The target is adenylate kinase.

Target sequence: MRLIFLGPPGAGKGTQAKRLTDKYGIPQLSTGDMLRAAVSAGTEIGKRAKAVMDAGGLVSDDIVNQIVSERIEAPDCAKGFILDGYPRTVPQAKALADNMRKKNQVLDAVIELKVDEEALIRRIENRVAETIAAGGTVRSDDNPEAFRKRLTEYREKTAPLSAYYSEQGELVTLDGMADVDAVTEAIERVLEKASA

Starting binder: QPTLEELQERLLEMLEEFGKAIKSDDLRFIFDLSAKGFRRRFKGAKNGGDIAEAAEELLDLMDFLEDFDDDDFDDFGELREDIEEVAEKSR

Here is the predicted structure of the unmutated complex.
């Protein structure tokens, strides 16, 4: 069972990923963890990544793609995995597809959790108003304008990726604002159809 | 008008402020590795053009790390705007 999760901040991806990892015994793979693990283990690709970062550079797509390629071959990925935060671009998505094809692996679904962005922003605005009314100090991470900007940036960055997976027939869009159990059931229905 | 040295110090401070916004141990590990190289490049800036480039590289680092997991940060929208202003004014 091999999945990709897409969704903006506040979409509930973590909750759904945890339920699936517990039920199916598959790992959730984040790019940050995979990069840290490769560097710490001192693999050949991890050494290359470290050298780039030590020089004040940014790790290239080629290096990230290779780190992911090695990670999904690990024994704990034999039953599958959940990717979160990778791919982020169409070139990365194509690299993943080629890598999985060479391994005779298929992607079962790309699950996109949609949110009501204005509802999420309104929740932050209400929390800020309540804090001020109670005489408290507004936290730096409770900035509605900053959160709106992050949602806009996420949407613009993700649009080409979502379009790519939709064209491949792999994208399934679900309501991330639905009850947690309803979202889980919808995901499981998608997975049952994919594995039939 | 700020001196070159004052702008270098401001870039270093903004780099450390970004580091404090990171909530994830994995991203902090990656940041700590990258920050050493960025500090060396910021200190090597010789003119306003170098400062603008360094500010843009800091924005690139912020985007790079945020792409790994955008839920692992405290808000840094004001910091981003401050860095963008430094880049624009230093050109």
């Amino acid at each position: 069972m091999r999945l990709i999760f897409l969704g903006p901040p506040g979409a509930g991806k973590g909750t759904q990923a945890k339920r699936l990892t517990d039920k199916y015994g598959i790992p959730q793979l984040s790019t940050g963890d995979m990069l840290r693990a490769a560097v710490s283990a001192g693999t050949e690709i991890g050494k290359r990544a470290k050298a780039v970062m030590d020089a004040g550079g940014l790790v290239s797509d080629d290096i990230v793609n290779q780190i992911v390629s090695e990670r999904i071959e690990a024994p704990d990925c034999a039953k599958g995995f959940i990717l979160d935060g990778y791919p982020r671009t169409v070139p990365q998505a194509k690299a993943l597809a080629d890598n999985m094809r060479k391994k005779n692996q298929v992607l079962d679904a790309v699950i996109e959790l949609k949110v009501d962005e204005e509802a999420l922003i309104r929740r932050i605005e209400n929390r800020v108003a309540e804090t001020i009314a109670a005489g408290g100090t507004v936290r730096s991470d409770d900035n509605p304008e900053a959160f709106r900007k992050r949602l806009t940036e996420y949407r613009e960055k993700t649009a080409p990726l979502s379009a790519y997976y939709s064209e491949q027939g792999e994208l399934v869009t679900l309501d991330g604002m639905a009850d947690v159990d309803a979202v889980t059931e919808a995901i499981e229905r998608v997975l049952e159809k994919a594995s039939a | 008008q700020p001196t070159l040295e004052e702008l270098q110090e401001r870039l270093l401070e903004m780099l450390e402020e970004f580091g404090k916004a990171i909530k994830s141990d994995d991203l902090r590990f990656i940041f700590d590795l990258s920050a050493k190289g960025f500090r060396r490049r910021f200190k090597g800036a010789k003119n306003g053009g170098d400062i603008a480039e360094a500010a843009e590289e800091l924005l690139d680092l912020m985007d790079f790390l945020e792409d790994f997991d955008d839920d692992d940060f405290d808000d840094f929208g004001e910091l981003r705007e401050d860095i963008e202003e430094v880049a624009e004014k230093s050109r």

All structures and binding outcomes here are computed predictions, with no affinity measurements behind them.

## Step 1

Problem: The starting binder is the first reference. What follows from F to I at position 29 and R to N at position 41, both in its second helix?

Solution: Predicted binding is much weaker, so the reference stays. F29 packs against the target's R36 and V39, whereas the smaller isoleucine reaches only R36. N41 loses arginine's hydrogen bond to the target's G56 backbone, probably because it is too short.

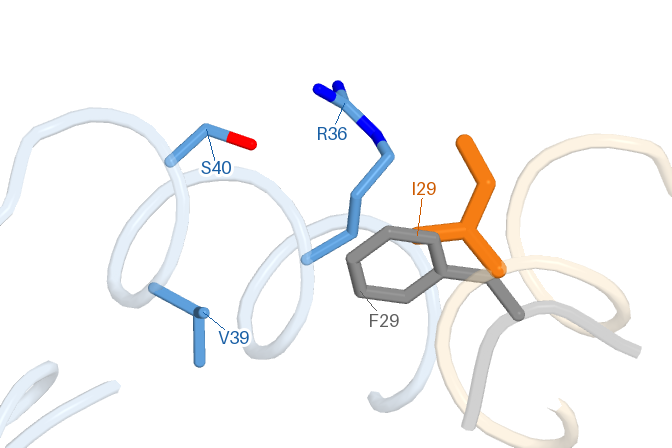
F to I at position 29 beside target R36 and V39, with the old side chain gray, the new orange and target residues blue. Only one of the repeated predictions is pictured each time, with dashes for its possible hydrogen bonds; only those that persist from model to model count as bonds in the text.

## Step 2

Problem: What about I to L at position 30 and, in helix 3, F to Q at position 64?

Solution: Predicted binding is stronger, and this becomes the reference. L30 keeps contact with target G32 and L35 and adds M53. Q64 still packs on target L58 and V59, and its amide hydrogen-bonds to the V59 backbone, which phenylalanine's ring cannot do. Either substitution could supply the gain.

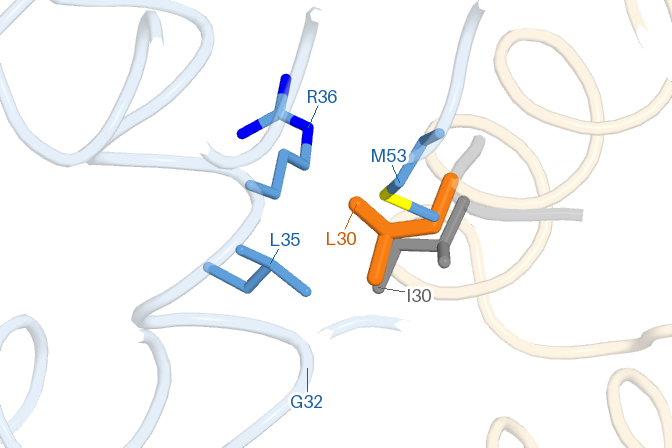
I to L at position 30, near target G32, L35 and M53.

## Step 3

Problem: How does the binder fare with F to E at position 29, S to I at position 34 and F to M at position 68?

Solution: It is far inferior by the score. No reliable pose emerges, so the new contacts are unknown. Removing two interface rings may be responsible, including F68 in helix 3, which rests against target T31, L35 and V64.

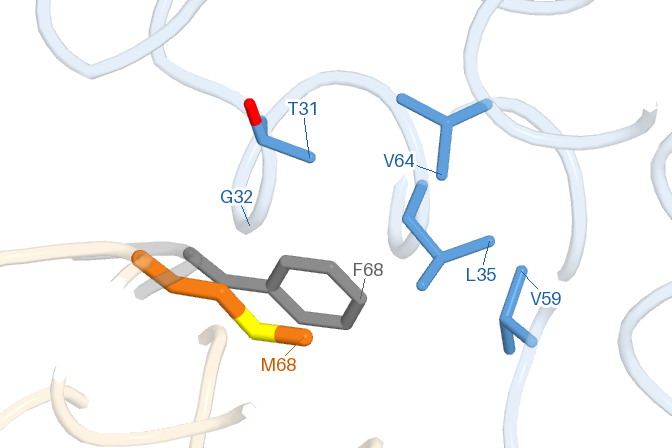
F to M at position 68, overlaid on the earlier pose near target T31 and L35.

## Step 4

Problem: What comes of F to L at position 29, L to Y at position 33 and L to I at position 61?

Solution: Predicted binding weakens. L29 loses target V39, although the larger Y33 picks it up while retaining K50 and M53. I61 only grazes target L58, where leucine packs, perhaps because isoleucine branches closer to the backbone.

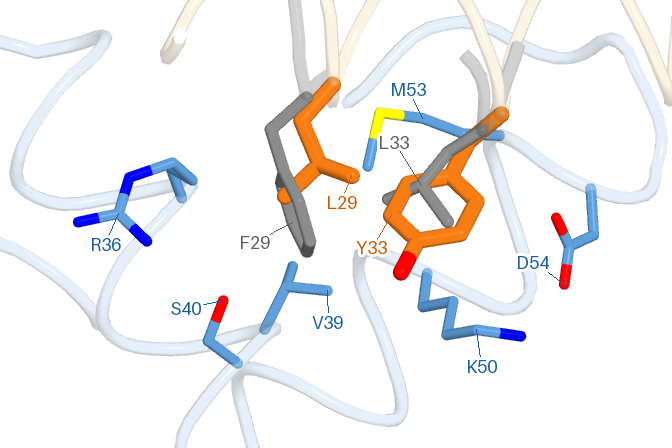
L to Y at position 33 and F to L at position 29, near target V39, K50 and M53.

## Step 5

Problem: What is the effect of D to L at position 26 with F to I at position 68?

Solution: The variant is far inferior by the score. L26 removes a like-charge pairing with target D33 but also the salt bridge to R36. I68 gives up the ring's packing and merely brushes target G32. Both losses plausibly matter.

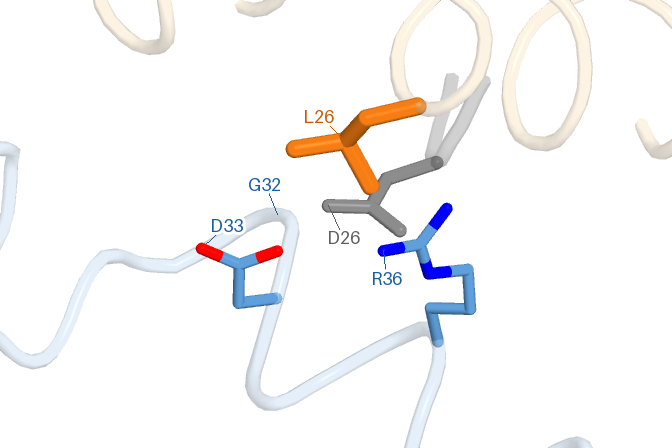
D to L at position 26, beside target D33 and R36.

## Step 6

Problem: How do F to E at position 29, L to I at position 33 and D to I at position 60 compare with the reference?

Solution: Predicted binding is weaker. E29 forms no salt bridge with nearby target R36 and loses the ring's packing, a likely cost. I33 adds target D54 to its contacts, and I60 meets target L58 as aspartate does.

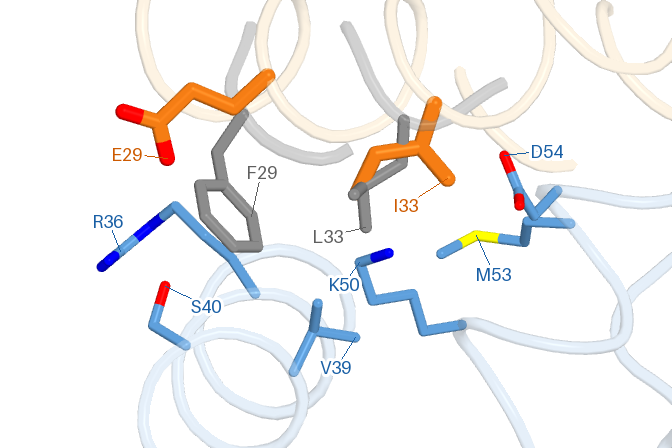
L to I at position 33 and F to E at position 29, near target R36, M53 and D54.

## Step 7

Problem: What happens with F to P at position 29, Q to I at position 64 and E to I at position 66?

Solution: Much weaker binding is predicted. The pose shifts, and neither P29 nor I66 holds a steady contact. Proline may distort helix 2, while I64 cannot make glutamine's hydrogen bond to target V59.

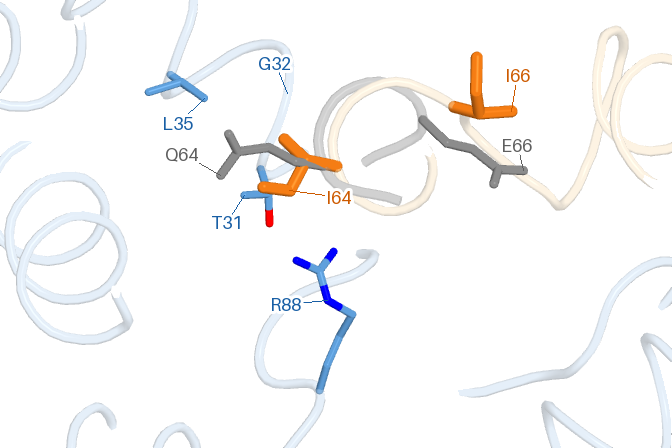
Q to I at position 64 and E to I at position 66 near target T31, L35 and R88, with the old binder overlaid on the new pose.

## Step 8

Problem: What results from E to M at position 66 and F to I at position 68?

Solution: This pair is far inferior by the score. The binder shifts, leaving I68 away from target T31 and L35 and only skimming R150. Position 66 contributes little contact before or after, which suggests the missing ring is the larger problem.

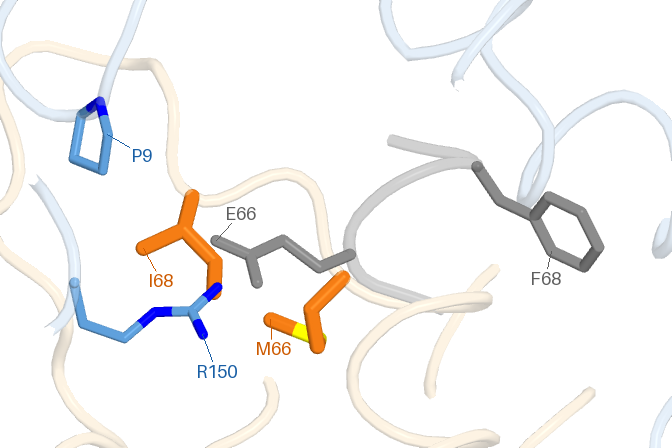
F to I at position 68 and E to M at position 66 near target P9 and R150, with the old binder overlaid on the new pose.

## Step 9

Problem: How does the design respond to F to P at position 38, D to F at position 67 and D to E at position 69?

Solution: Predicted binding is far weaker. P38 still touches target G56, F67 keeps the backbone hydrogen bond to target R88, and loop position 69 hardly participates. However, binder R40 loses its bond to target D54, and binder L61 leaves target L58. Proline may be disturbing helix 2.

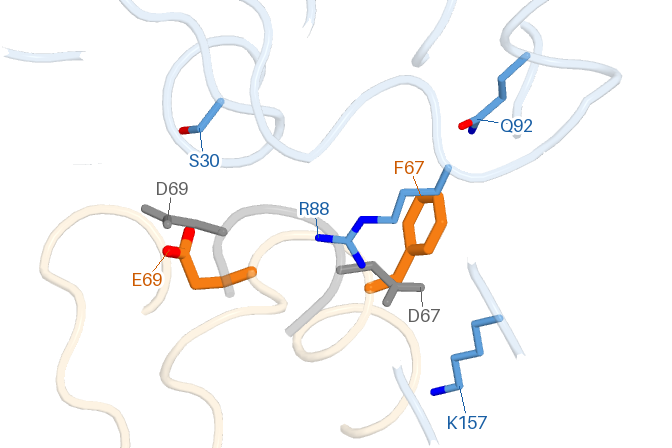
D to F at position 67 and D to E at position 69, near target S30 and R88.

## Step 10

Problem: What do F to Y at position 29, L to F at position 30 and D to E at position 70 do together?

Solution: They weaken predicted binding. Y29 preserves its packing, F30 adds target R36, and E70 keeps the salt bridge to target R88. Binder D26 loses contact with target G32 and D33, possibly through crowding, but the contacts offer no clear explanation.

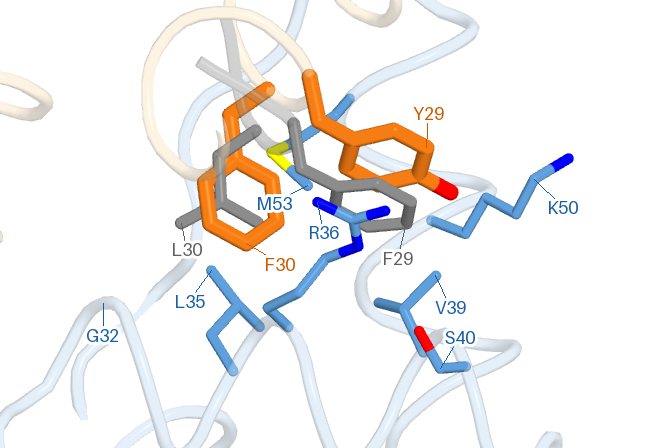
L to F at position 30 and F to Y at position 29, near target L35, R36 and V39.

## Step 11

Problem: What follows from G to F at position 37 and F to S at position 68?

Solution: The result is inferior by the score. In a shifted pose, F37 gains packing on target A55 and G56. S68 keeps target T31 and bonds to R88 through its own backbone, but loses L35 and V64. Serine is probably too small and polar to cover that patch.

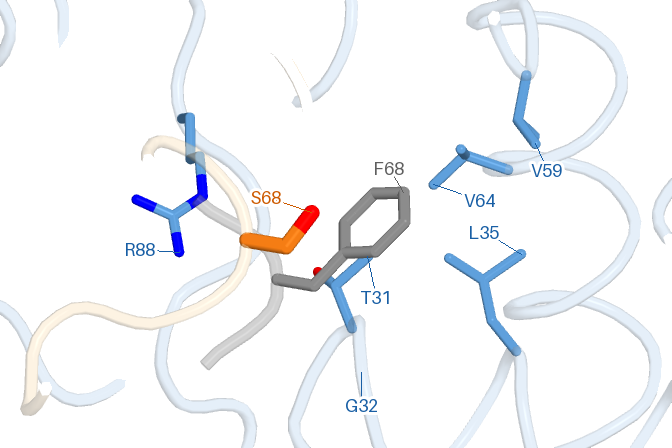
F to S at position 68, near target T31, L35 and R88.

## Step 12

Problem: What about F to M at position 29, E to L at position 66 and F to M at position 73?

Solution: Predicted binding is weaker. M29 retains target R36 and V39, while position 66 and loop position 73 remain marginal. The contacts leave this result unexplained.

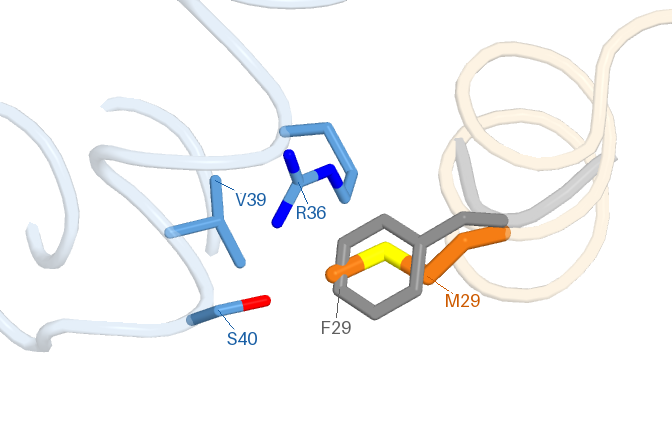
F to M at position 29, beside target R36 and V39.

## Step 13

Problem: How do S to D at position 34, F to L at position 68 and D to N at position 75 fare?

Solution: They are far inferior by the score. The pose moves, and L68 keeps only target T31, suggesting that hydrophobicity alone cannot replace the ring. D34 puts a charge against nonpolar target M53, and N75 makes no lasting contact.

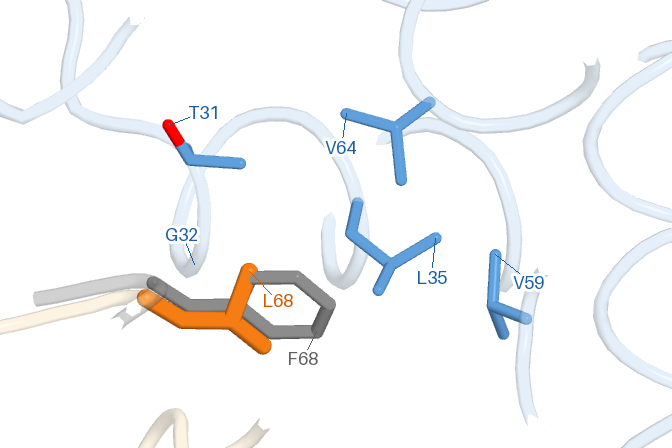
F to L at position 68, near target T31, L35 and V64.

## Step 14

Problem: What comes of D to Q at position 26, L to Q at position 30 and R to K at position 40?

Solution: Predicted binding is much weaker, with no dependable pose to inspect. The replaced residues supply a salt bridge to target R36, nonpolar packing on L35 and M53, and a hydrogen bond to the D54 backbone. Disturbing any of these could contribute.

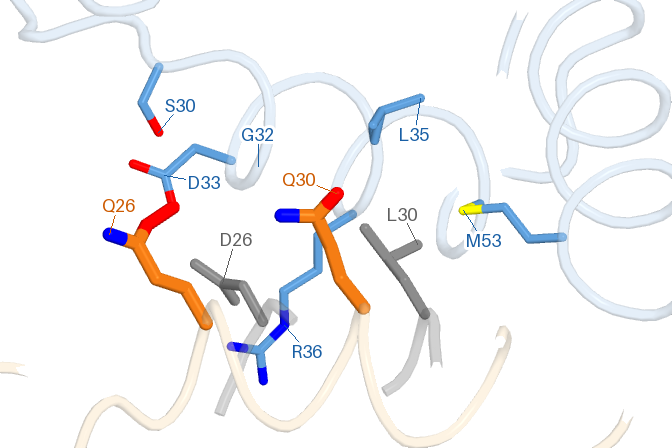
D to Q at position 26 and L to Q at position 30, near target L35, R36 and M53.

## Step 15

Problem: What is the effect of S to Y at position 34, E to L at position 57 and D to Q at position 70?

Solution: The variant is superior by the score and replaces the reference. Where serine hardly reaches the target, Y34 packs on M53 and L58 and hydrogen-bonds to the V59 backbone. L57 adds nonpolar contact with target L58. In the loop, Q70 trades a salt bridge with target R88 for hydrogen bonds to R88 and the G7 backbone. It also packs on target P9 and bonds to R150 through its own backbone. All three may help.

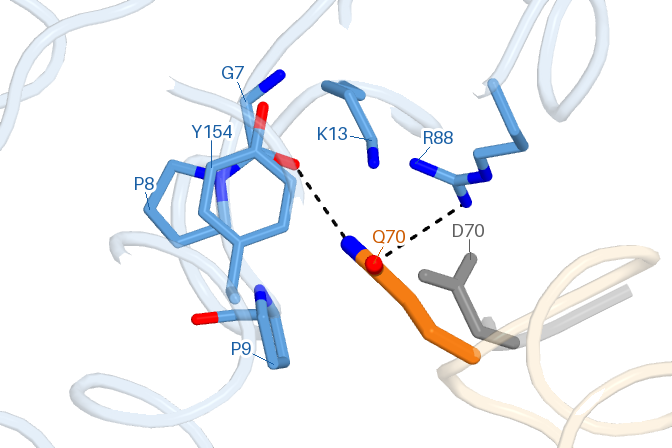
D to Q at position 70, near target G7, P9 and R88.

## Step 16

Problem: What happens with Y to I at position 34 and G to K at position 37?

Solution: Weaker binding is predicted. I34 keeps target M53 but loses L58 and, lacking a hydroxyl, the bond to V59. K37 gains packing on target A55 and G56, yet binder R40 and R41 lose their hydrogen bonds to that stretch of backbone, perhaps displaced by the added bulk.

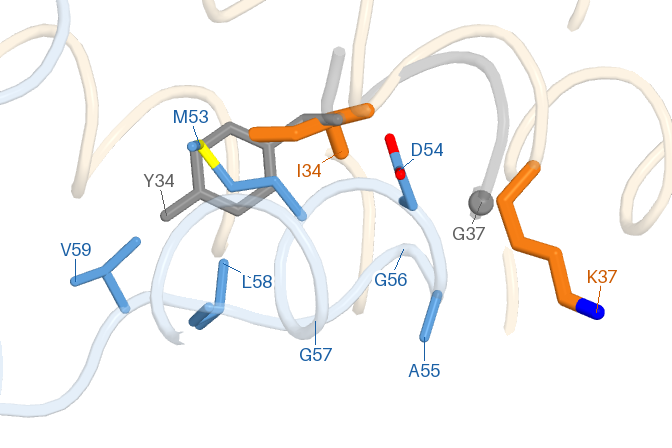
Y to I at position 34 and G to K at position 37, near target M53, G56 and V59.

## Step 17

Problem: What results from D to F at position 72 and, in helix 4, R to Y at position 80?

Solution: Predicted binding is much weaker. Position 72 has no steady contact either way, but neutral Y80 forfeits the salt bridge to target E153. That loss may explain why the pose shifts and binder Q70 leaves target G7 and P9.

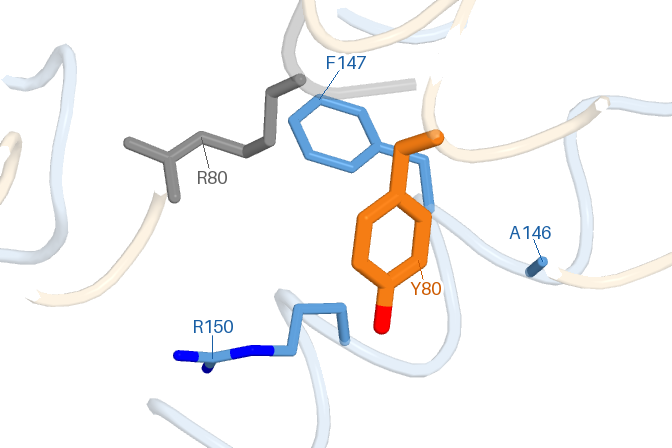
R to Y at position 80 near target A146 and R150, with the old binder overlaid on the new pose.

## What the predictions favor

The best design comes from step 15 and carries the substitutions of steps 2 and 15. Its predicted binding is much stronger than the starting binder's.

Final binder: QPTLEELQERLLEMLEEFGKAIKSDDLRFLFDLYAKGFRRRFKGAKNGGDIAEAAELLLDLMDQLEDFDQDDFDDFGELREDIEEVAEKSR

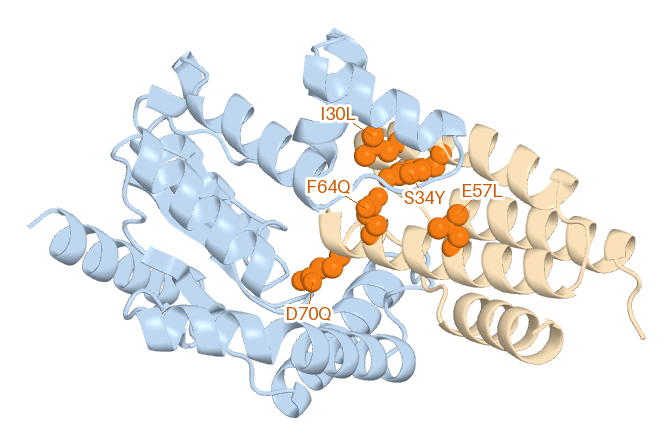
The final complex, with the target pale blue, the binder pale orange and side chains that differ from the start as orange spheres.

Since substitutions always come in groups, individual preferences are inferences. The predictions favor phenylalanine at binder position 68, against target T31 and L35, and at 29, against R36 and V39; every variant replacing either is inferior by the score. They also favor leucine at 30 beside target L35, at 33 beside M53, and at 57 and 61 beside L58.

Exposed target backbone appears to suit long hydrogen-bond donors: binder Y34 and Q64 for V59, R40 for D54, R41 for G56, and Q70 for G7. Binder D26 and R80 supply opposite charges for target R36 and E153.

The predictions argue against shrinking the interface rings, removing these donors or salt bridges, placing proline in helix 2, or adding bulk at position 37.